How does a small antibody domain hold on to a surface where oily side chains, exposed backbone and charged groups lie side by side? Covering nonpolar groups releases ordered water, but any polar group buried along with them needs a new partner. That is the problem posed by this patch of helix, strand and loop on a nicotinamidase, and the binder facing it is a 115-residue nanobody. Nothing here has been made or tested, so every structure and every effect on binding is a prediction.

Target sequence: MSDSPVPAPIPGAGPSPGAGLTPSSTPSSTPSSTPSRPAGRRRALIIVDVQNDFCEGGSLAVAGGAAVAASIADHVEDHAGDYDAVVATADWHVDPGGHFSPSPDFVDSWPVHCVADTSGSAFHPALAPALGSVQAVFRKGEHAAAYSGFEGRSTDAEQATLAAWLEERGVSQVDVVGIATDHCVRATALDARREGLETTVLLDLTAGVARTTTDAALRQLGGAGVRLTGAPRLAD

Starting nanobody: QVQLVESGGGLVQAGGSLRLSCAASGFTFSSFVLAWYRQAPGKEREWVAAIGADGDYTKYADSVKGRFTISRDNAKNTVYLQMNSLKPEDTAVYYCYVLRDSPYWGQGTQVTVSA

Numbering runs sequentially along each chain and follows no antibody scheme. At the outset, the binder's CDR1 lies against target W92, D117, T118, A122 and P125, and CDR2 against target H124 to A126. CDR3 reaches target F123, L131, G132, V137, R139 and T155, while framework Y37, W47 and W105 cover the target's helical stretch from A128 to G132. Each round modifies the running best, initially this design, and is judged against it.

What does L99->P do in CDR3? It is predicted to be very harmful. The binder's leucine rests on target F123, L131 and V137, whereas the proline variant cannot be placed reliably on the target. Proline has less reach and restricts the backbone, so it probably fails to fill this hydrophobic patch and may distort the loop. Leucine stays.

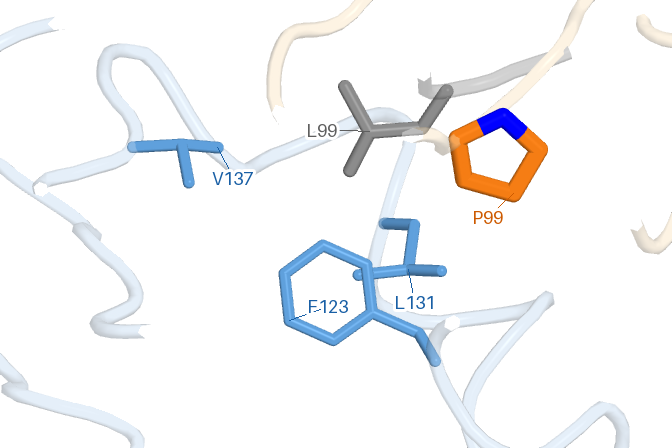
L99->P near target F123, L131 and V137, with the old side chain gray, the new one orange and target residues blue. Here and below, any dashes link polar atoms that lie close in one sampled model; the text counts only contacts that most of the models share.

How does S31->T/G52->P/Y57->F, spanning CDR1 and CDR2, fare? The trio is predicted to be strongly harmful and is dropped. Beforehand, binder S31 touches target T118, G52 grazes target P125, and Y57 covers target H124, P125 and A126. Afterward, no dependable pose emerges. Exchanging flexible glycine for rigid proline is the most drastic change chemically, but the round cannot single it out.

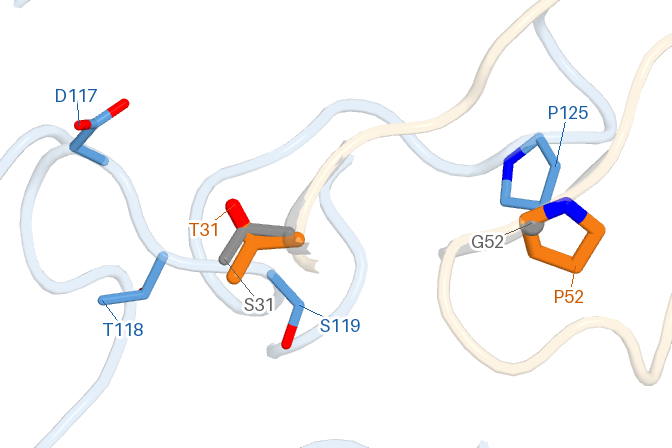
S31->T and G52->P, laid onto the earlier pose, with target D117, T118, S119 and P125.

What follows from V33->E in CDR1? This substitution is predicted to be harmful. Valine sits against the ring of target P125, and with glutamate the binder's placement becomes uncertain. A carboxylate is costly to strip of water, and these largely nonpolar surroundings probably offer little in return. The starting design remains the running best.

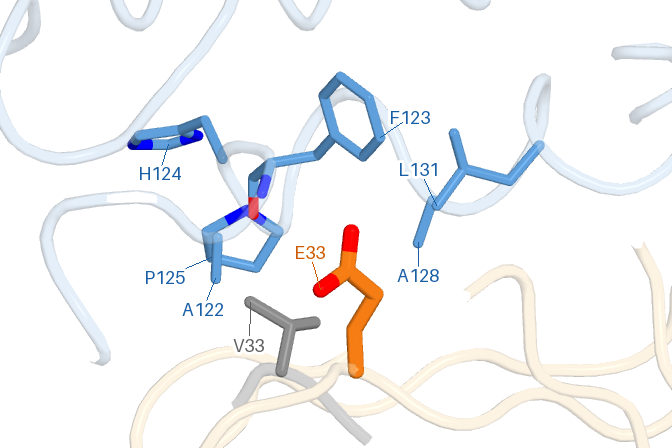
V33->E among target A122, F123, H124, P125, A128 and L131.

What is the effect of R100->Y in CDR3? It is predicted to be very helpful, and the variant becomes the running best. Both residues hydrogen-bond to target R139 through their own backbone. The pose shifts, bringing binder V33 onto target L131 and taking binder F32 off target D117. Removing a positive charge near the target's arginine may relieve repulsion, and the aromatic ring may help seat the loop, though the unchanged bond demonstrates neither.

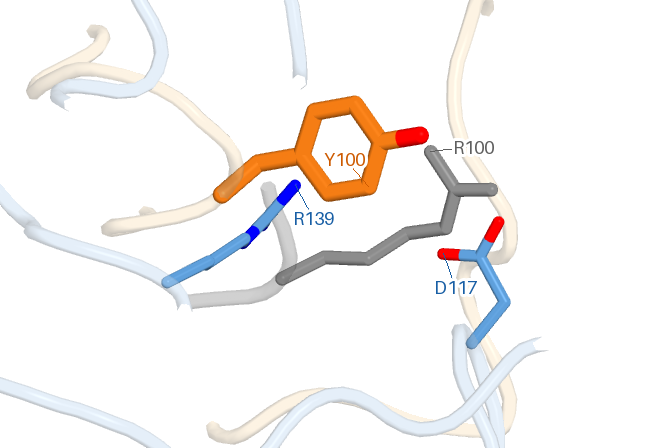
R100->Y with target D117 and R139.

Where does S31->R/Y100->R/Y104->I lead? The combination is predicted to be markedly harmful, so it is discarded. In CDR1, R31 keeps serine's hydrogen bond to the backbone of target D117 and adds a salt bridge to that residue, but leaves target T118. In CDR3, position 100 keeps its backbone bond, and neither residue at 104 has a steady target contact. Binder D101 gains a salt bridge to target R139, yet F32 loses target W92 and V33 loses target L131. Undoing the helpful tyrosine plausibly explains part of the loss, despite the new ion pairs.

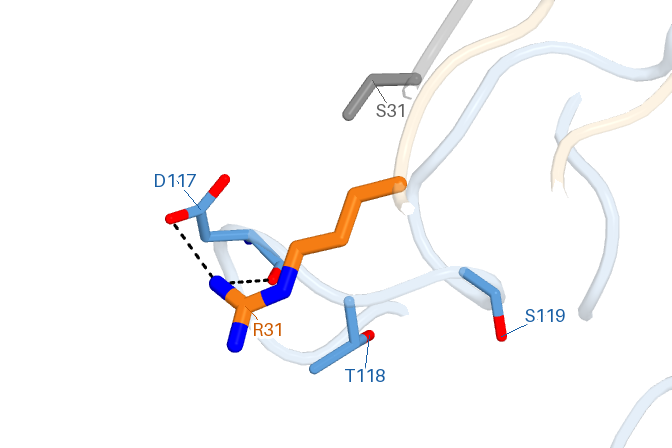
S31->R beside target D117, T118 and S119.

How does CDR2 respond to A53->L/Y57->A? A large harmful effect is predicted, and neither substitution is kept. Leucine reaches target S119 and A122, where alanine only skims S119. At binder position 57, however, alanine holds just target P125, giving up H124 and A126, and binder V33 slips off target L131. Losing the broad ring may cost more than leucine adds, or leucine may itself push the binder out of place.

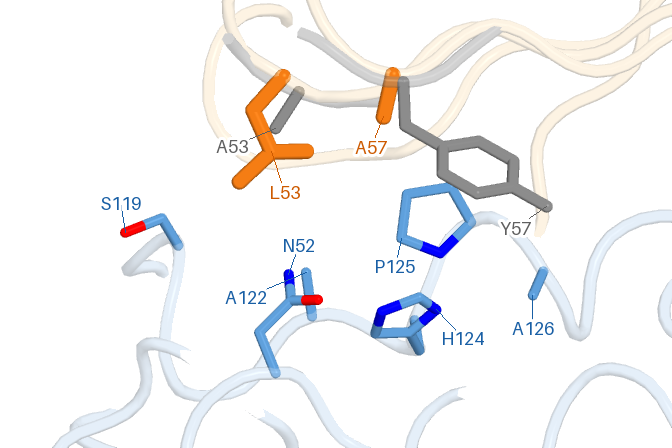
Y57->A and A53->L with target N52, S119, A122, H124, P125 and A126.

What about T28->I/Y57->R/K59->I, in CDR1 and CDR2? This set is predicted to be harmless, but with no real gain it leaves the running best unchanged. Binder I28 touches target D117 as threonine does. R57 stays on target P125 and hydrogen-bonds to target H124 and the backbone of target E56. I59 gives up lysine's bond to the backbone of target A126 but lies across target P125, A126 and P129. Polar and nonpolar roles seem to be traded within CDR2, suggesting that this surface can be covered in more than one way.

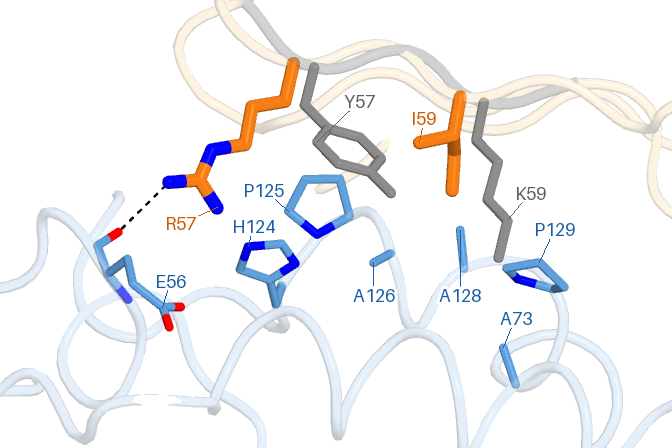
Y57->R and K59->I with target E56, A73, H124, P125, A126, A128 and P129.

What comes of P103->I in CDR3? It is predicted to be very harmful, and proline is retained. The proline only brushes target V134 and Q135, and isoleucine makes equally faint contact with target L131 and V134. The losses appear elsewhere, as binder L99 leaves target V134 and V33 leaves target L131, although F32 regains target D117. Proline may therefore matter by shaping the loop for its neighbors.

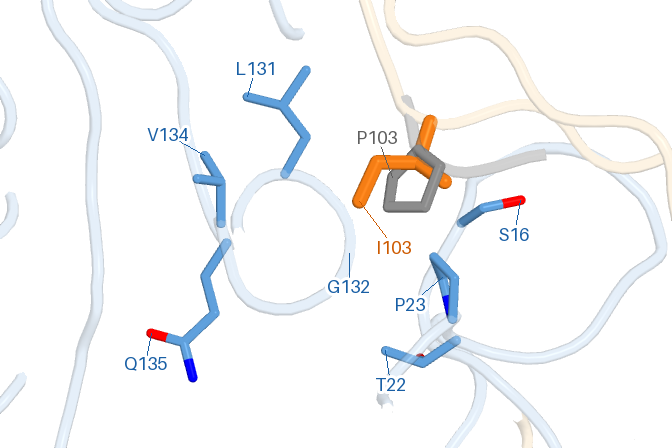
P103->I with target S16, T22, P23, L131, G132, V134 and Q135.

What does S31->R do on its own? The single substitution is predicted to be harmful and is not carried forward. Arginine preserves serine's contacts with target D117 and T118 and adds a salt bridge to D117. As the pose shifts, binder W105 gains target G132, but F32 again parts from target W92. An exposed ion pair competes with water, and this one apparently does not pay for the disturbed fit.

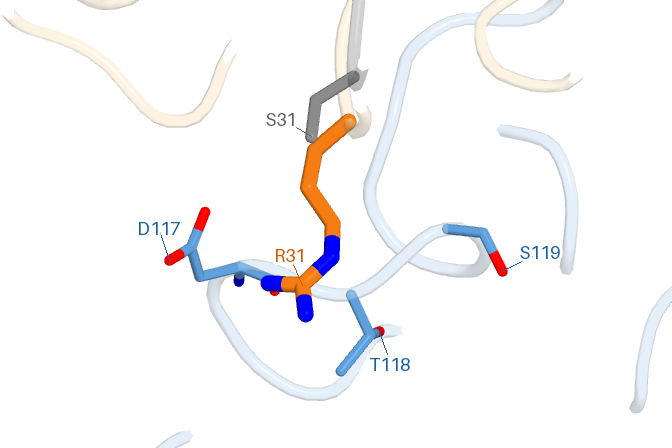
S31->R alone, with target D117, T118 and S119.

How does T28->S/Y100->V compare with the running best? The pair is predicted to be strongly harmful, so both original residues stay. Serine in CDR1 scarcely reaches target D117, which threonine contacts. Valine in CDR3 keeps the backbone bond to target R139, but binder V33 loses target L131. If position 100 is responsible, merely lacking a positive charge is not enough there, though the shortened residue 28 may share the blame.

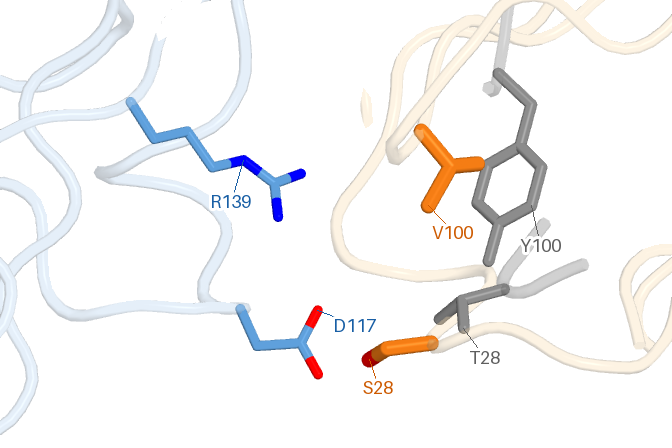
Y100->V and T28->S with target D117 and R139.

What happens with D101->Q in CDR3? A harmful effect is predicted, and aspartate stays. The backbone of binder D101 hydrogen-bonds to target S16 and T155, while glutamine keeps only the T155 bond. The shifted pose also breaks the bond from binder S31 to the backbone of target D117. A negative charge may suit the neighborhood of target R139, but that is an inference, since the running best has no salt bridge between them.

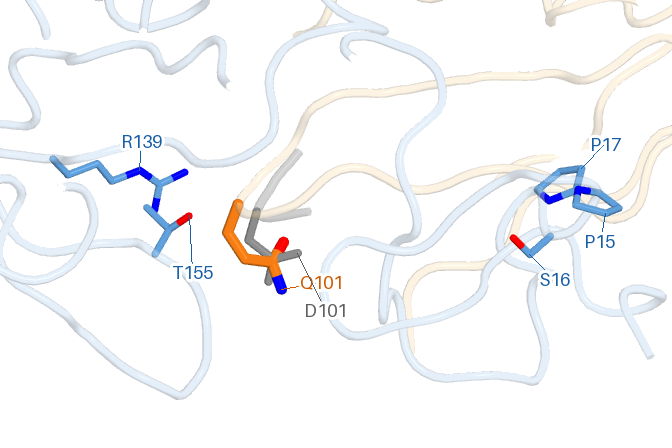
D101->Q with target P15, S16, P17, R139 and T155.

What does T28->P do in CDR1? Proline here is predicted to be helpful and enters the running best. It touches target D117 just as threonine does, but its neighbors settle differently. Binder S31 gains target S119, F32 gains target A122, and Y100 forms a hydrogen bond to target D117. The rigid ring probably steadies CDR1 in a shape that fits this part of the target.

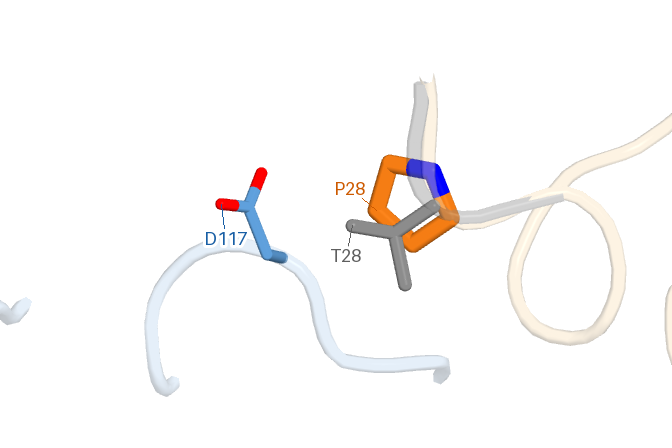
T28->P next to target D117.

How does CDR3 take L99->D/S102->N? The change is predicted to be severely harmful and is set aside. Binder L99 now contacts target F123, L131, V134 and V137, while S102 lies at the fringe, near target T155 and D156. The variant yields no trustworthy pose. Putting a charge into the hydrophobic patch is the likelier cause, in keeping with the earlier loss of this leucine, although asparagine is not tested separately.

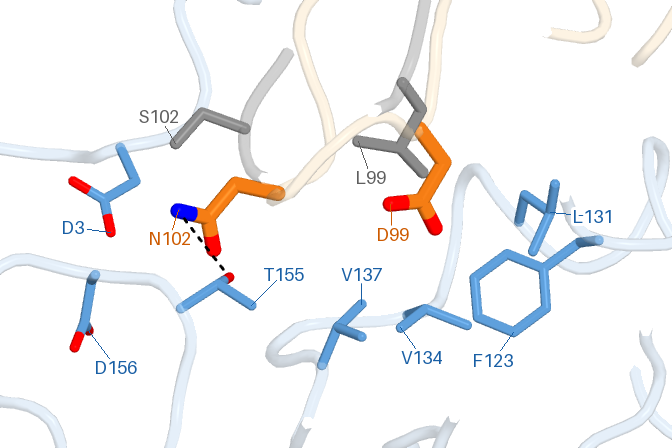
L99->D and S102->N with target D3, F123, L131, V134, V137, T155 and D156.

What is the result of G52->D in CDR2? It is predicted to be harmful, so glycine remains. Aspartate presses on target P125, which glycine hardly touches, but the binder moves and its Y100 no longer rests against target D117. The added contact sets a carboxylate against a nonpolar ring. Both replacements tried at 52 add bulk and limit backbone freedom, so the position may simply need to stay small and flexible.

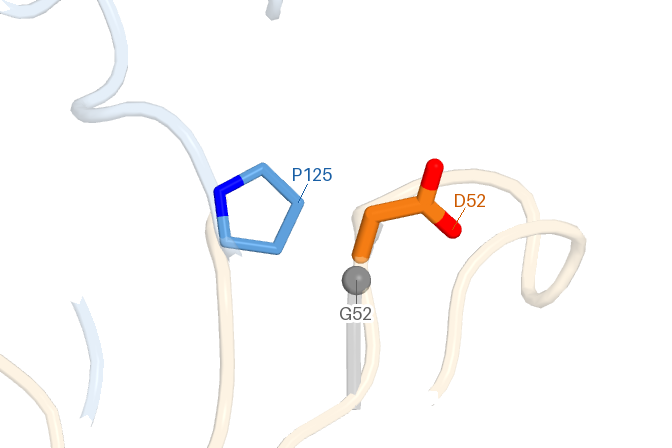
G52->D beside target P125.

How does S31->A/F32->W play out in CDR1? Together these substitutions are predicted to be helpful, and both join the running best. Alanine keeps serine's contacts with target T118 and S119. Tryptophan spans target W92, D117 and A122, where phenylalanine in the preceding pose holds only A122. The wider ring is a plausible source of the gain, but its share cannot be separated from alanine's.

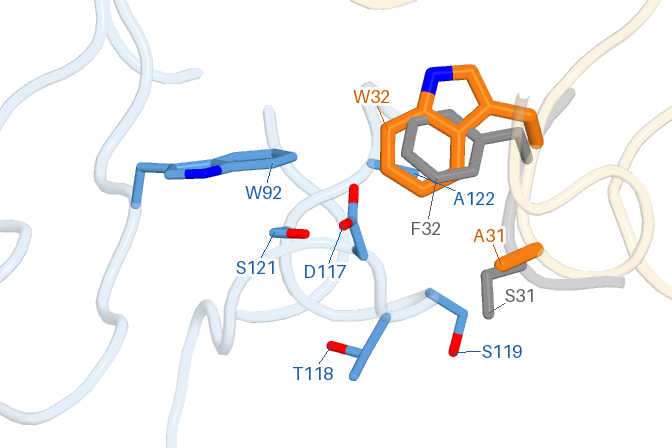
S31->A and F32->W with target W92, D117, T118, S119, S121 and A122.

What does Y97->D/D101->K/P103->E do to CDR3? The predicted effect is very harmful, and none of the three is kept. Binder Y97 lies on target L131 and G132 and hydrogen-bonds to the L131 backbone, whereas aspartate barely reaches G132. K101 keeps the backbone bond to target T155 and leans on that residue, and E103 meets target G132. Binder Y100 gains target W92 while A31 loses target T118. Stripping ring coverage, reversing a charge near target R139 and removing the proline could each contribute.

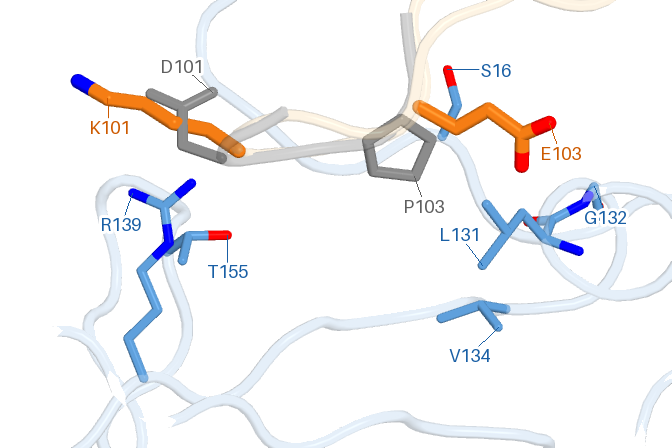
P103->E and D101->K, with the old binder laid onto the new pose, near target S16, L131, G132, V134, R139 and T155.

How does Y57->F/Y97->H/S102->G fare, across CDR2 and CDR3? This trio is predicted to be helpful and becomes the running best. Binder F57 covers target P125 and A126 as tyrosine does. H97 stays on target L131 and G132 without tyrosine's hydrogen bond, and G102 only skirts target V137 and T155. Binder A31 loses target T118. These contacts do not explain the gain, but they suggest that neither tyrosine hydroxyl is essential and that F57 is unlikely to be the sole cause of the earlier loss involving it.

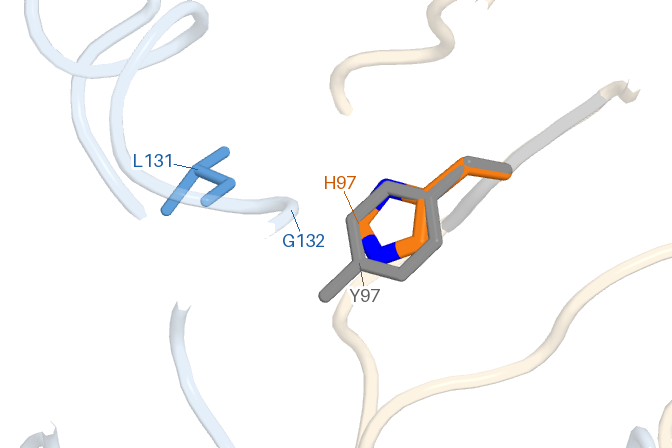
Y97->H, with the old binder laid onto the new pose, beside target L131 and G132.

The best design overall carries T28->P/S31->A/F32->W/Y57->F/Y97->H/R100->Y/S102->G. It is predicted to bind far better than the starting nanobody, and its interface is modelled with confidence.

Final nanobody: QVQLVESGGGLVQAGGSLRLSCAASGFPFSAWVLAWYRQAPGKEREWVAAIGADGDFTKYADSVKGRFTISRDNAKNTVYLQMNSLKPEDTAVYYCHVLYDGPYWGQGTQVTVSA

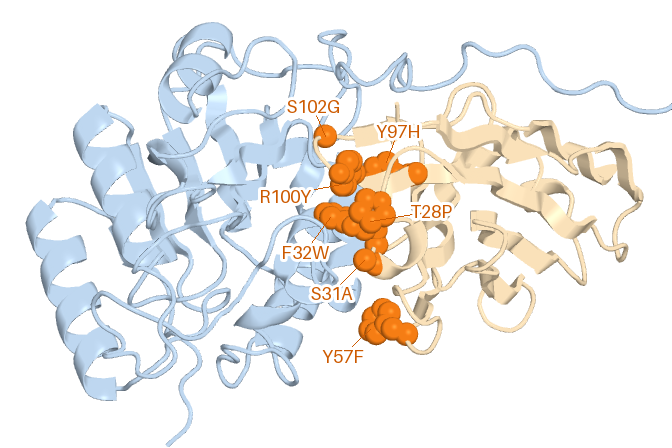
The whole final complex, with the target pale blue, the binder pale orange and side chains that differ from the start as orange spheres.

What, then, does this target want from a binder? The predictions favor a nonpolar center, with binder L99 on target F123, L131, V134 and V137, and binder V33 bridging target P125 and L131. Around it they favor rings: W32 against target W92 and A122, F57 over target P125 and A126, and tyrosine or histidine at 97 on target L131 and G132. Framework Y37, W47 and W105, never varied, complete the cover over target P129 and G132.

At the rim, the predictions favor binder Y100, which bonds to target D117 and, through its backbone, to target R139, followed by D101 against target T155. They also favor prolines at binder positions 28 and 103, probably for loop shape, a small residue at 31 and glycine at 52.

They argue against acidic side chains at binder positions 33, 52 and probably 99, proline at 99, and arginine at 31 or 100. Above all, they discourage adding a salt bridge or an extra contact at the expense of the nonpolar fit nearby.